# Designing a minibinder against MraZ

The target is the transcriptional regulator MraZ from Katanobacteria: MFLGEYKASCTQGKRVAIPGKLRKKISGDTVIATRGYENSIVIVTPEHFETLLEGVTDQPFISADKREATRFLLGGAHELNVDSQGRIVIPESLIEHAHIASDDVVFVGLGNWIELWDEHQWEQYRAQMARESVEIANRLVNVND

The starting binder has 63 residues: SLKEIAEIIENAAVELAVISRNMEKFKRANGGKMSAKEVEFFLESKREVVKQAKKEIEEVLAQ

The predicted pose of the binder on its target:
């Protein structure tokens, strides 16, 4: 399970190091990177990516109209090697999708997946989510003992 | 302290909101339907966020 927020630098050649606390949770030296639904890059293990694909394979009939989300994931997916320093090279198509405009990026652990964001865009999105999450936060604090 | 606990809860709430929004968008793109495995992928992630937040709160209270 991936947890936490980690600032990083996306250096020359669009290379970025996966934070050590997240890297330790990845078996082997391969990850799948694909388009997020927001201006972000989704990073999953091959195992978790296969779990998402199992939802598609449970229906061998043509249900493509109802499986657009899976096509979105498959159509934008790249298998990336993690080098000996824990770095991945981000494909240009994913950089463009995520609107990564600077060298400053953030890795965000979200349980079964990681998101990679432009730092400025993450700060704006995080603030929006904090405002929208007041009801959830109140439930956690206000649970009757 | 109460400030530390409030920060843990706020961070967890943000993470839960992000997961829920992704789950909603995934469902919408999938024709308004989700398989049990797809639902579990997102719910497992939400449970882990809550579990970690509870653990962190317990650690603060144990200080």
């Amino acid at each position: 399970m991936f947890l936490g927020e980690y600032k990083a630098s996306c250096t020359q050649g669009k290379r970025v190091a996966i934070p050590g606390k997240l890297r330790k949770k990845i078996s082997g030296d391969t990850v799948i990177a694909t388009r997020g639904y927001e201006n972000s890059i989704v990073i999953v293990t091959p195992e978790h990516f296969e779990t998402l694909l199992e939802g598609v394979t449970d229906q061998p009939f043509i249900s493509a109209d109802k499986r657009e989300a899976t096509r979105f994931l498959l159509g934008g997916a790249h298998e990336l090697n993690v080098d000996s320093q824990g770095r991945i090279v981000i494909p240009e198509s994913l950089i463009e999708h995520a609107h990564i405009a600077s060298d400053d990026v953030v890795f965000v652990g979200l349980g079964n997946w990681i998101e990679l964001w432009d730092e400025h865009q993450w700060e704006q999105y995080r603030a929006q989510m904090a405002r929208e999450s007041v009801e959830i936060a109140n439930r956690l604090v206000n649970v009757n003992d | 302290s109460l400030k530390e606990i409030a920060e843990i809860i706020e961070n967890a709430a943000v993470e839960l909101a992000v997961i829920s929004r992704n789950m909603e968008k995934f469902k919408r793109a999938n024709g308004g339907k989700m398989s049990a495995k797809e639902v579990e992928f997102f719910l497992e992630s939400k449970r882990e966020v809550v579990k970690q937040a509870k653990k962190e709160i317990e650690e603060v209270l144990a200080q």

The site on MraZ includes a helical stretch from W122 to I136, a loop from L110 to W113, and surfaces around Y37, L52 and M1. The binder approaches it with two helices joined by a loop. All structures and binding changes here come from a computer model, and none is measured.

Each round mutates the parent, meaning the best design so far. Mutations always refer to binder residues.

## Round 1: F42N

Does F42N do anything to binding at all?

Prediction: Yes, it weakens it greatly.

Binder F42, on helix 2, rests against target W113. With asparagine there, the model cannot place the binder reliably. A small polar amide is probably a poor substitute for an aromatic ring beside tryptophan.

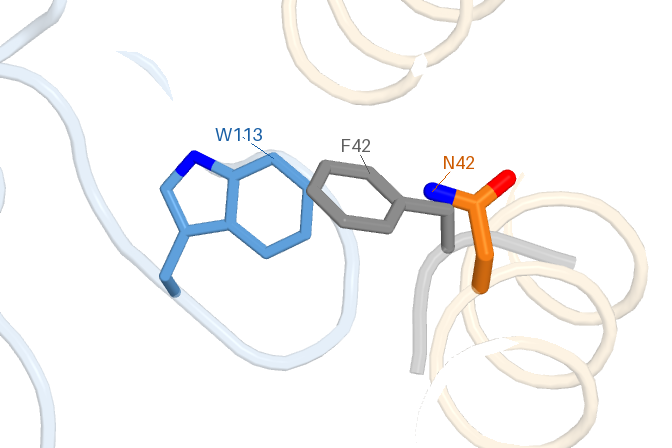
F42N beside target W113, with the old side chain gray, the new one orange and target residues blue. Throughout, dashed lines are the polar contacts of just the one model drawn; the text goes by what most predictions agree on, which may be fewer bonds.

## Round 2: A17K + K37N + F41A

Is this variant a stronger binder than the parent, or a weaker one?

Prediction: A much weaker one.

In the parent, A17 on helix 1 touches target M129. On helix 2, K37 forms a salt bridge with target E54, and F41 lies against target L52, N112 and W113. The variant has no dependable bound structure. Losing the ring is a plausible cause, but three simultaneous changes prevent a firm assignment.

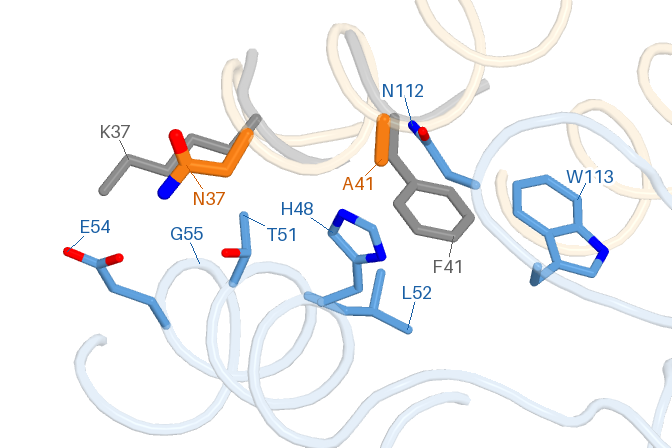
F41A and K37N near target L52, E54, N112 and W113.

## Round 3: A17S + F26W + F41T

Is this combination a help, a hindrance, or neither for binding?

Prediction: A major hindrance.

Again the binding arrangement is uncertain. Serine adds polarity beside target M129, and tryptophan enlarges helix 1's F26, which meets target Y37 and A69. Threonine probably cannot fill the space F41 leaves, though any of the three could contribute.

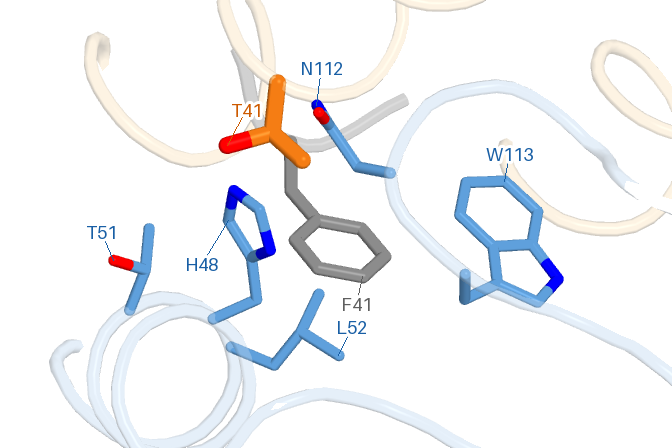
F41T near target H48, L52, N112 and W113.

## Round 4: L16F + A17G + I19M

With these helix 1 mutations, would you call the binder stronger or weaker?

Prediction: Weaker.

F16 reaches target I136 and L140, where leucine only grazes I136. However, G17 loses most of alanine's contact with target M129, and M19 keeps target L110 but gives up W113. These losses, perhaps with glycine's tendency to loosen helices, seem to outweigh the gains.

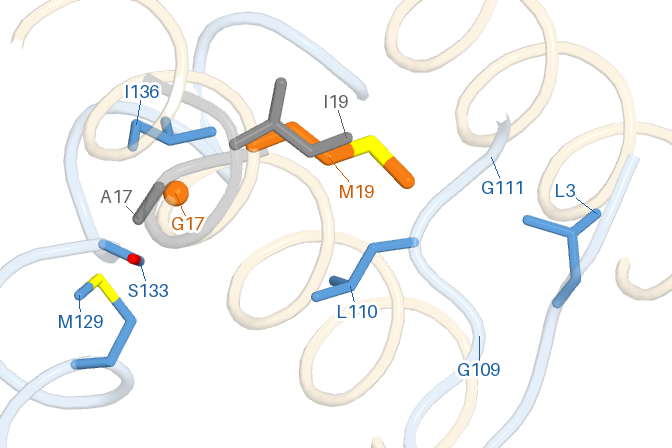
I19M and A17G near target L110, M129 and I136.

## Round 5: V14I + A17L + E38Q

Do these mutations have any effect on binding?

Prediction: Yes, they strengthen it greatly.

On helix 1, I14 keeps valine's contacts with target R126, M129 and A130, while L17 extends beyond target M129 to E132 and S133. On helix 2, glutamate 38 hardly engages MraZ, but glutamine hydrogen-bonds to the backbone of target T51, L52 and E54. Its amide can donate hydrogen bonds, which a carboxylate cannot. Better packing and new polar contacts may both matter. This variant becomes the parent.

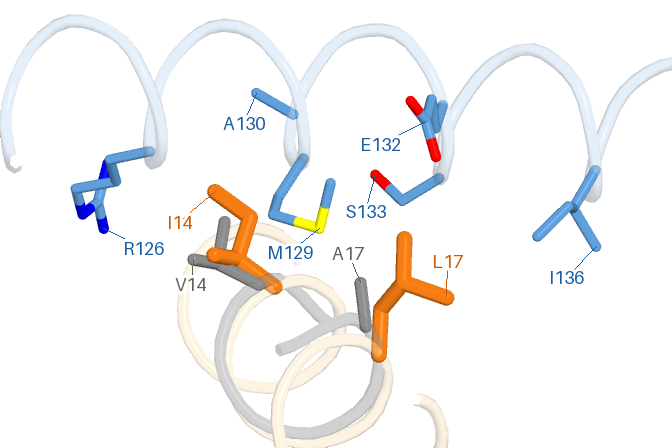
V14I and A17L along target R126, M129, E132 and S133.

## Round 6: N30L

Which better describes N30L: stronger than the parent, or weaker?

Prediction: Neither; it binds equivalently.

Near the end of helix 1, asparagine only brushes target V56 and K66, and leucine only brushes V56 and A69. There seems to be little for the hydrophobic side chain to bury against. The parent stays.

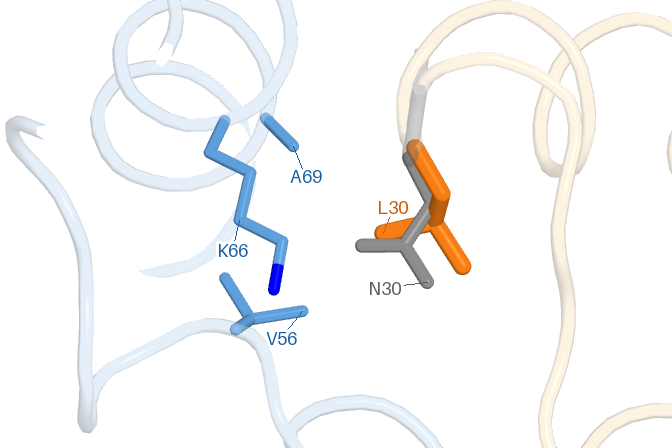
N30L near target V56, K66 and A69.

## Round 7: E48D

What is your verdict on E48D: help, hindrance, or neither?

Prediction: Neither, really.

Binder E48, on helix 2, touches target M1 and L3. The shorter aspartate reaches only M1, suggesting that the L3 contact is dispensable. The parent is unchanged.

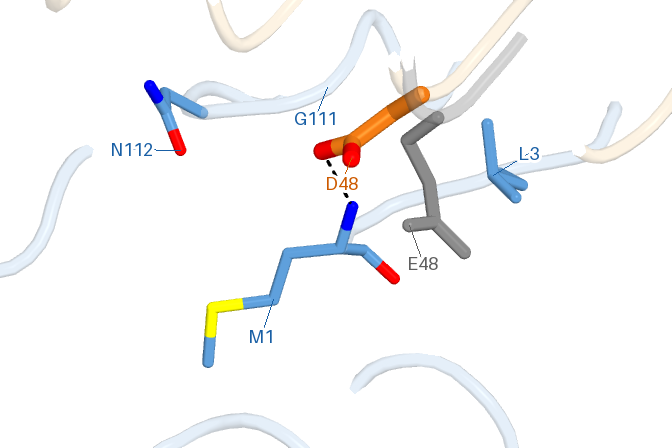
E48D beside target M1 and L3.

## Round 8: A13L + A29L + F41H

If these mutations are made, is the result a stronger or weaker binder?

Prediction: Far weaker.

The model finds no trustworthy placement. Both helix 1 alanines lie at the fringe, A13 near target S133 and A29 near target Y37. Binder F41 is well embedded among target H48, L52, N112 and W113. Histidine may be too polar for that spot, although the leucines could also interfere.

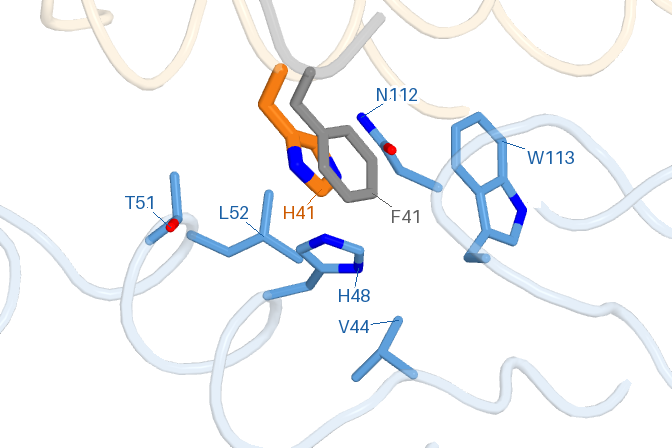
F41H among target H48, L52, N112 and W113.

## Round 9: F26I + E40Q + E48D

Does this trio change binding at all?

Prediction: Yes, it weakens it sharply.

Binder F26 sits against target Y37 and L52, which isoleucine scarcely reaches. Position 40 on helix 2 only skims target N112 in either form, and D48 again loses target L3. Since E48D alone is neutral, the lost ring is the likeliest cause. Binder L17 and V18 also lose some packing.

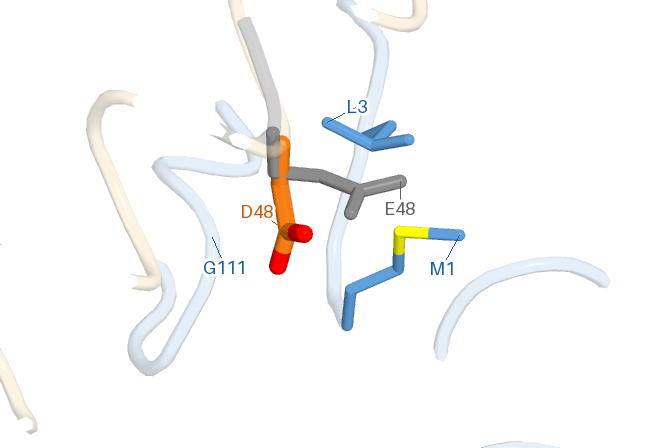
E48D near target M1, L3 and G111.

## Round 10: E10Q + A29S + F42L

Does this variant bind more strongly than the parent, or more weakly?

Prediction: Much more weakly.

No reliable complex emerges. On helix 1, E10 and A29 make only glancing contacts, with target A130 and Y37 respectively. Suspicion therefore falls on F42L, which takes an aromatic partner from target W113, though it is not tested alone.

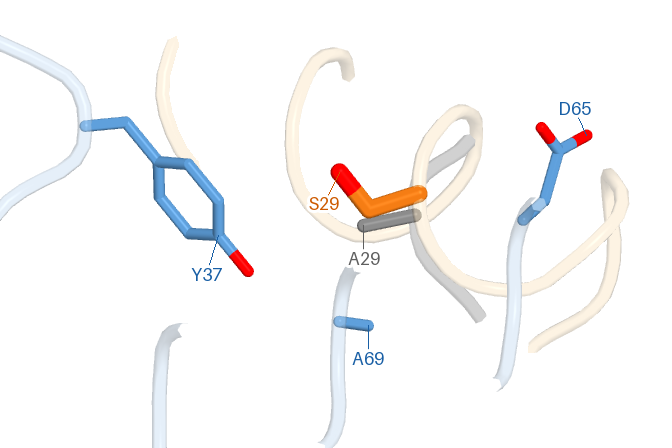
A29S near target Y37, D65 and A69.

## Round 11: F42L + E48M + Q52R

Do these helix 2 mutations help binding, hinder it, or neither?

Prediction: They hinder it badly.

Binder L42 still touches target W113, M48 contacts target M1 and G111 in place of M1 and L3, and R52 keeps glutamine's contact with target L3. These contacts do not explain so large a drop. F42L recurs from round 10, hinting that leucine cannot match the ring even when it reaches the same partner.

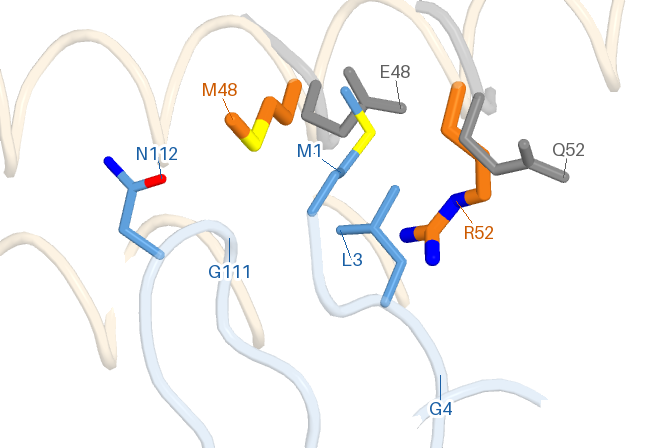
E48M and Q52R near target M1, L3 and G111.

## Round 12: N22D + K25N + M34L

Would you call this variant a stronger or weaker binder?

Prediction: Weaker.

On helix 1, D22 keeps asparagine's contact with target W113 but brings a negative charge near target E115. N25 still touches target Y37 but loses lysine's salt bridge to target E38. Loop position 34 has no stable contact either way. Both charge changes plausibly suit this acidic patch poorly.

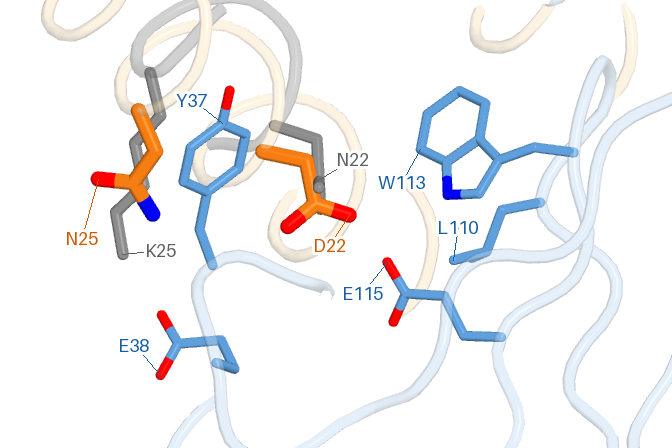
N22D and K25N near target Y37, E38, W113 and E115.

## Round 13: V18I + A29D + S35T

Does this combination do anything to binding?

Prediction: Yes, it strengthens it.

On helix 1, I18 retains valine's contacts with target L110, Y125 and M129 and adds W122, apparently filling the hydrophobic patch more fully. D29, like alanine, only grazes target Y37 and A69 in this model. In the loop, T35 preserves serine's hydrogen bond to target E54. V18I offers the clearest explanation, but is not isolated. All three carry forward.

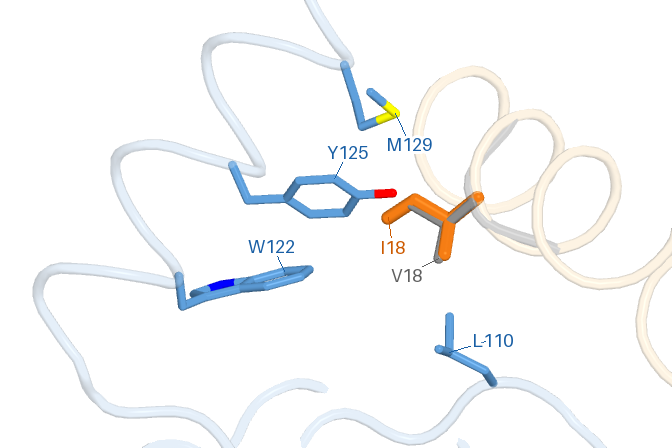
V18I among target L110, W122, Y125 and M129.

## Round 14: L17F + F41W + F42I

Which fits this variant better: stronger than the parent, or weaker?

Prediction: Much weaker.

The binder cannot be positioned with confidence. L17F enlarges a side chain lying along target M129 to I136, while F41W and F42I reshape both residues against target W113. All remain hydrophobic, so shape probably matters as well as greasiness.

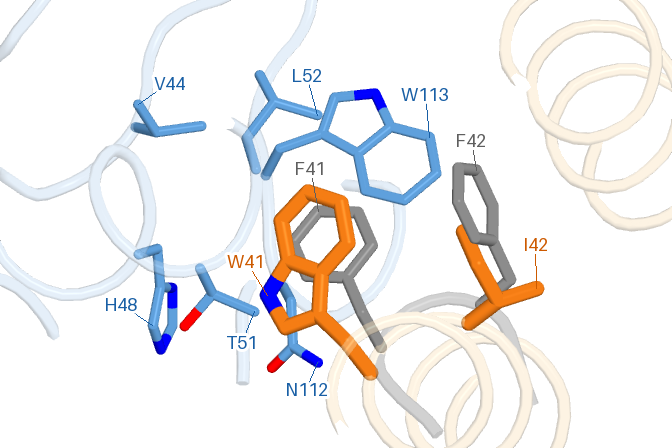
F41W and F42I near target H48, L52 and W113.

## Round 15: E15H

Is E15H a help, a hindrance, or neither for binding?

Prediction: A help.

In the parent, E15 on helix 1 has no lasting contact with MraZ. Histidine hydrogen-bonds to target E5 and nestles against E5 and L110. Replacing an acid with a hydrogen-bond donor likely suits the neighbouring glutamate. This variant becomes the parent.

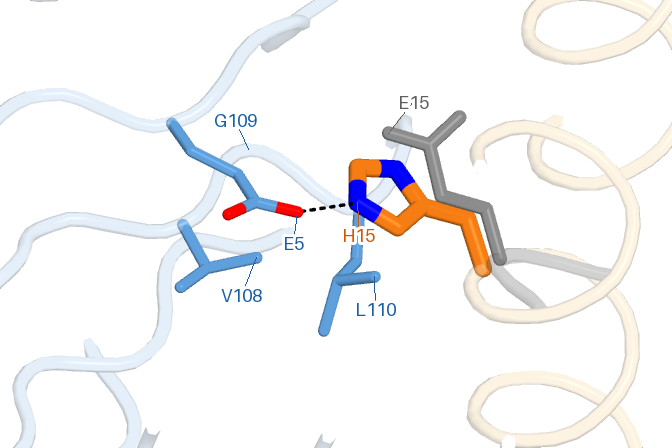
E15H beside target E5 and L110.

## Round 16: N30L + K37G + E48A

With these mutations made, is the binder stronger or weaker?

Prediction: Neither; comparable to before.

In the current parent, N30 hydrogen-bonds to target R71, and leucine forfeits that bond. G37 loses the salt bridge to target E54, while A48 still touches target M1. Both polar contacts appear expendable, unless the effects offset one another. The parent stays.

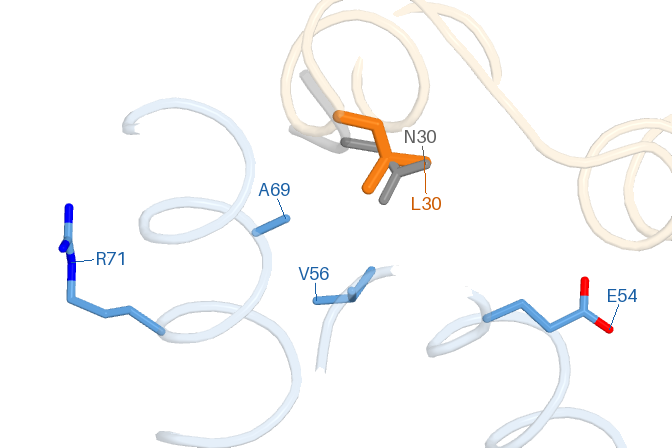
N30L near target E54, V56, A69 and R71.

## Round 17: E48A

Does E48A alone have any effect on binding?

Prediction: Not really, it's neutral.

Alanine touches target M1 just as glutamate does. Together with E48D, this suggests that neither length nor charge matters much here. The mutation is not kept.

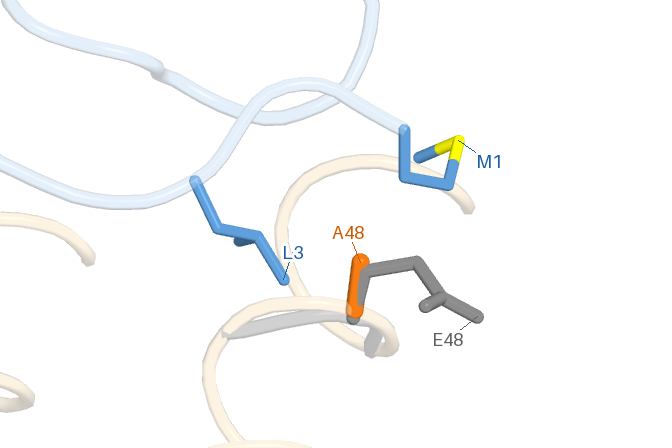
E48A beside target M1 and L3.

## Round 18: I18T + D29V + S45R

Is this a stronger binder than the parent, or a weaker one?

Prediction: A far weaker one.

The model settles on no credible complex. Threonine brings polarity into I18's hydrophobic patch. Valine cannot make the hydrogen bonds that D29 forms in this parent, to target Y37 and the backbone of F72 and L73. Arginine may crowd the spot where helix 2's S45 bonds to the backbone of target L110 and N112. Their shares cannot be separated.

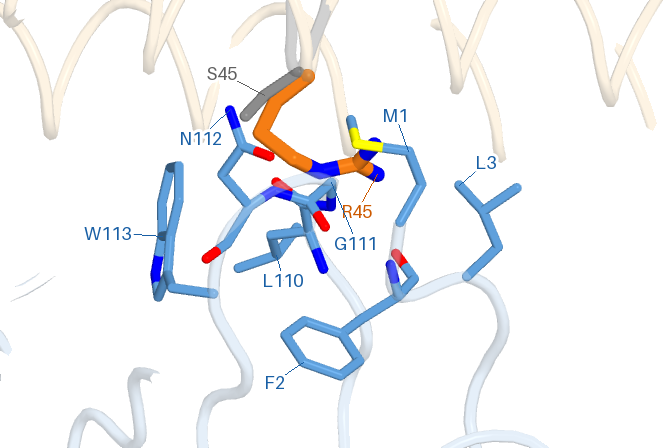
S45R, laid onto the parent's pose, near target L110, G111, N112 and W113.

## Round 19: D29E

What is your verdict on D29E: help, hindrance, or neither?

Prediction: Neither, really.

The longer glutamate still touches target Y37 but loses aspartate's hydrogen bonds and its contacts with target R71, F72 and L73. That network therefore seems to add little, making D29V a less likely explanation for round 18. The parent stays.

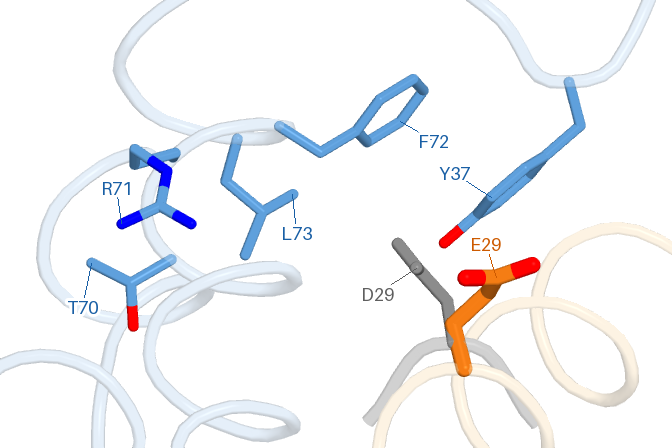
D29E near target Y37, R71, F72 and L73.

## The final design

The best design is the one from round 15: SLKEIAEIIENAAIHLLIISRNMEKFKRDNGGKMTAKQVEFFLESKREVVKQAKKEIEEVLAQ

It carries V14I + E15H + A17L + V18I + A29D + S35T + E38Q. Its interface is modelled with confidence, and it is predicted to bind far better than the start.

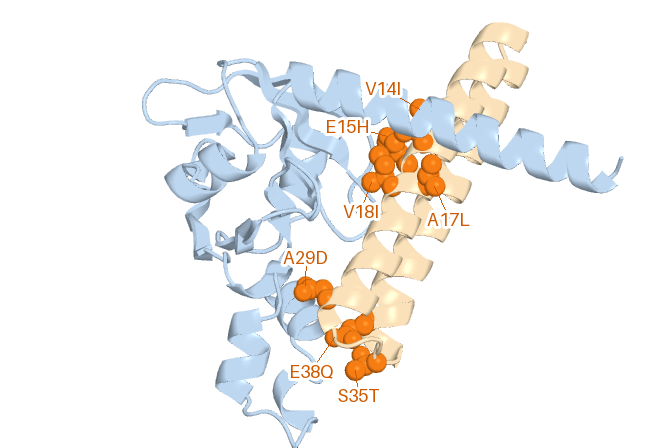
The final complex, with the target pale blue, the binder pale orange and side chains that differ from the start as orange spheres.

## What MraZ wants from a binder

The predictions favor phenylalanine at binder positions 41 and 42, against target W113 and its surroundings. Every variant replacing either fares far worse, though only F42N is tested alone. They also favor keeping F26 against target Y37 and L52.

Along helix 1, the predictions favor the aliphatic set I14, L17, I18 and I19, covering target L110, W113 and the helix around M129. The preferred polar groups complement their neighbours: binder H15 beside target E5, N22 near target E115, K25 opposite target E38, Q38 against the backbone around target L52, and a small S45 against the target's L110 to N112 loop. Apart from H15, these preferences rest on combined mutations.

Binder positions 30 and 48 appear tolerant, as may be 37, and position 29 accepts either acid. The predictions argue against replacing the aromatic anchors, putting glycine or polar residues into the hydrophobic face, adding bulk at position 45, and placing negative charge near the target's glutamates.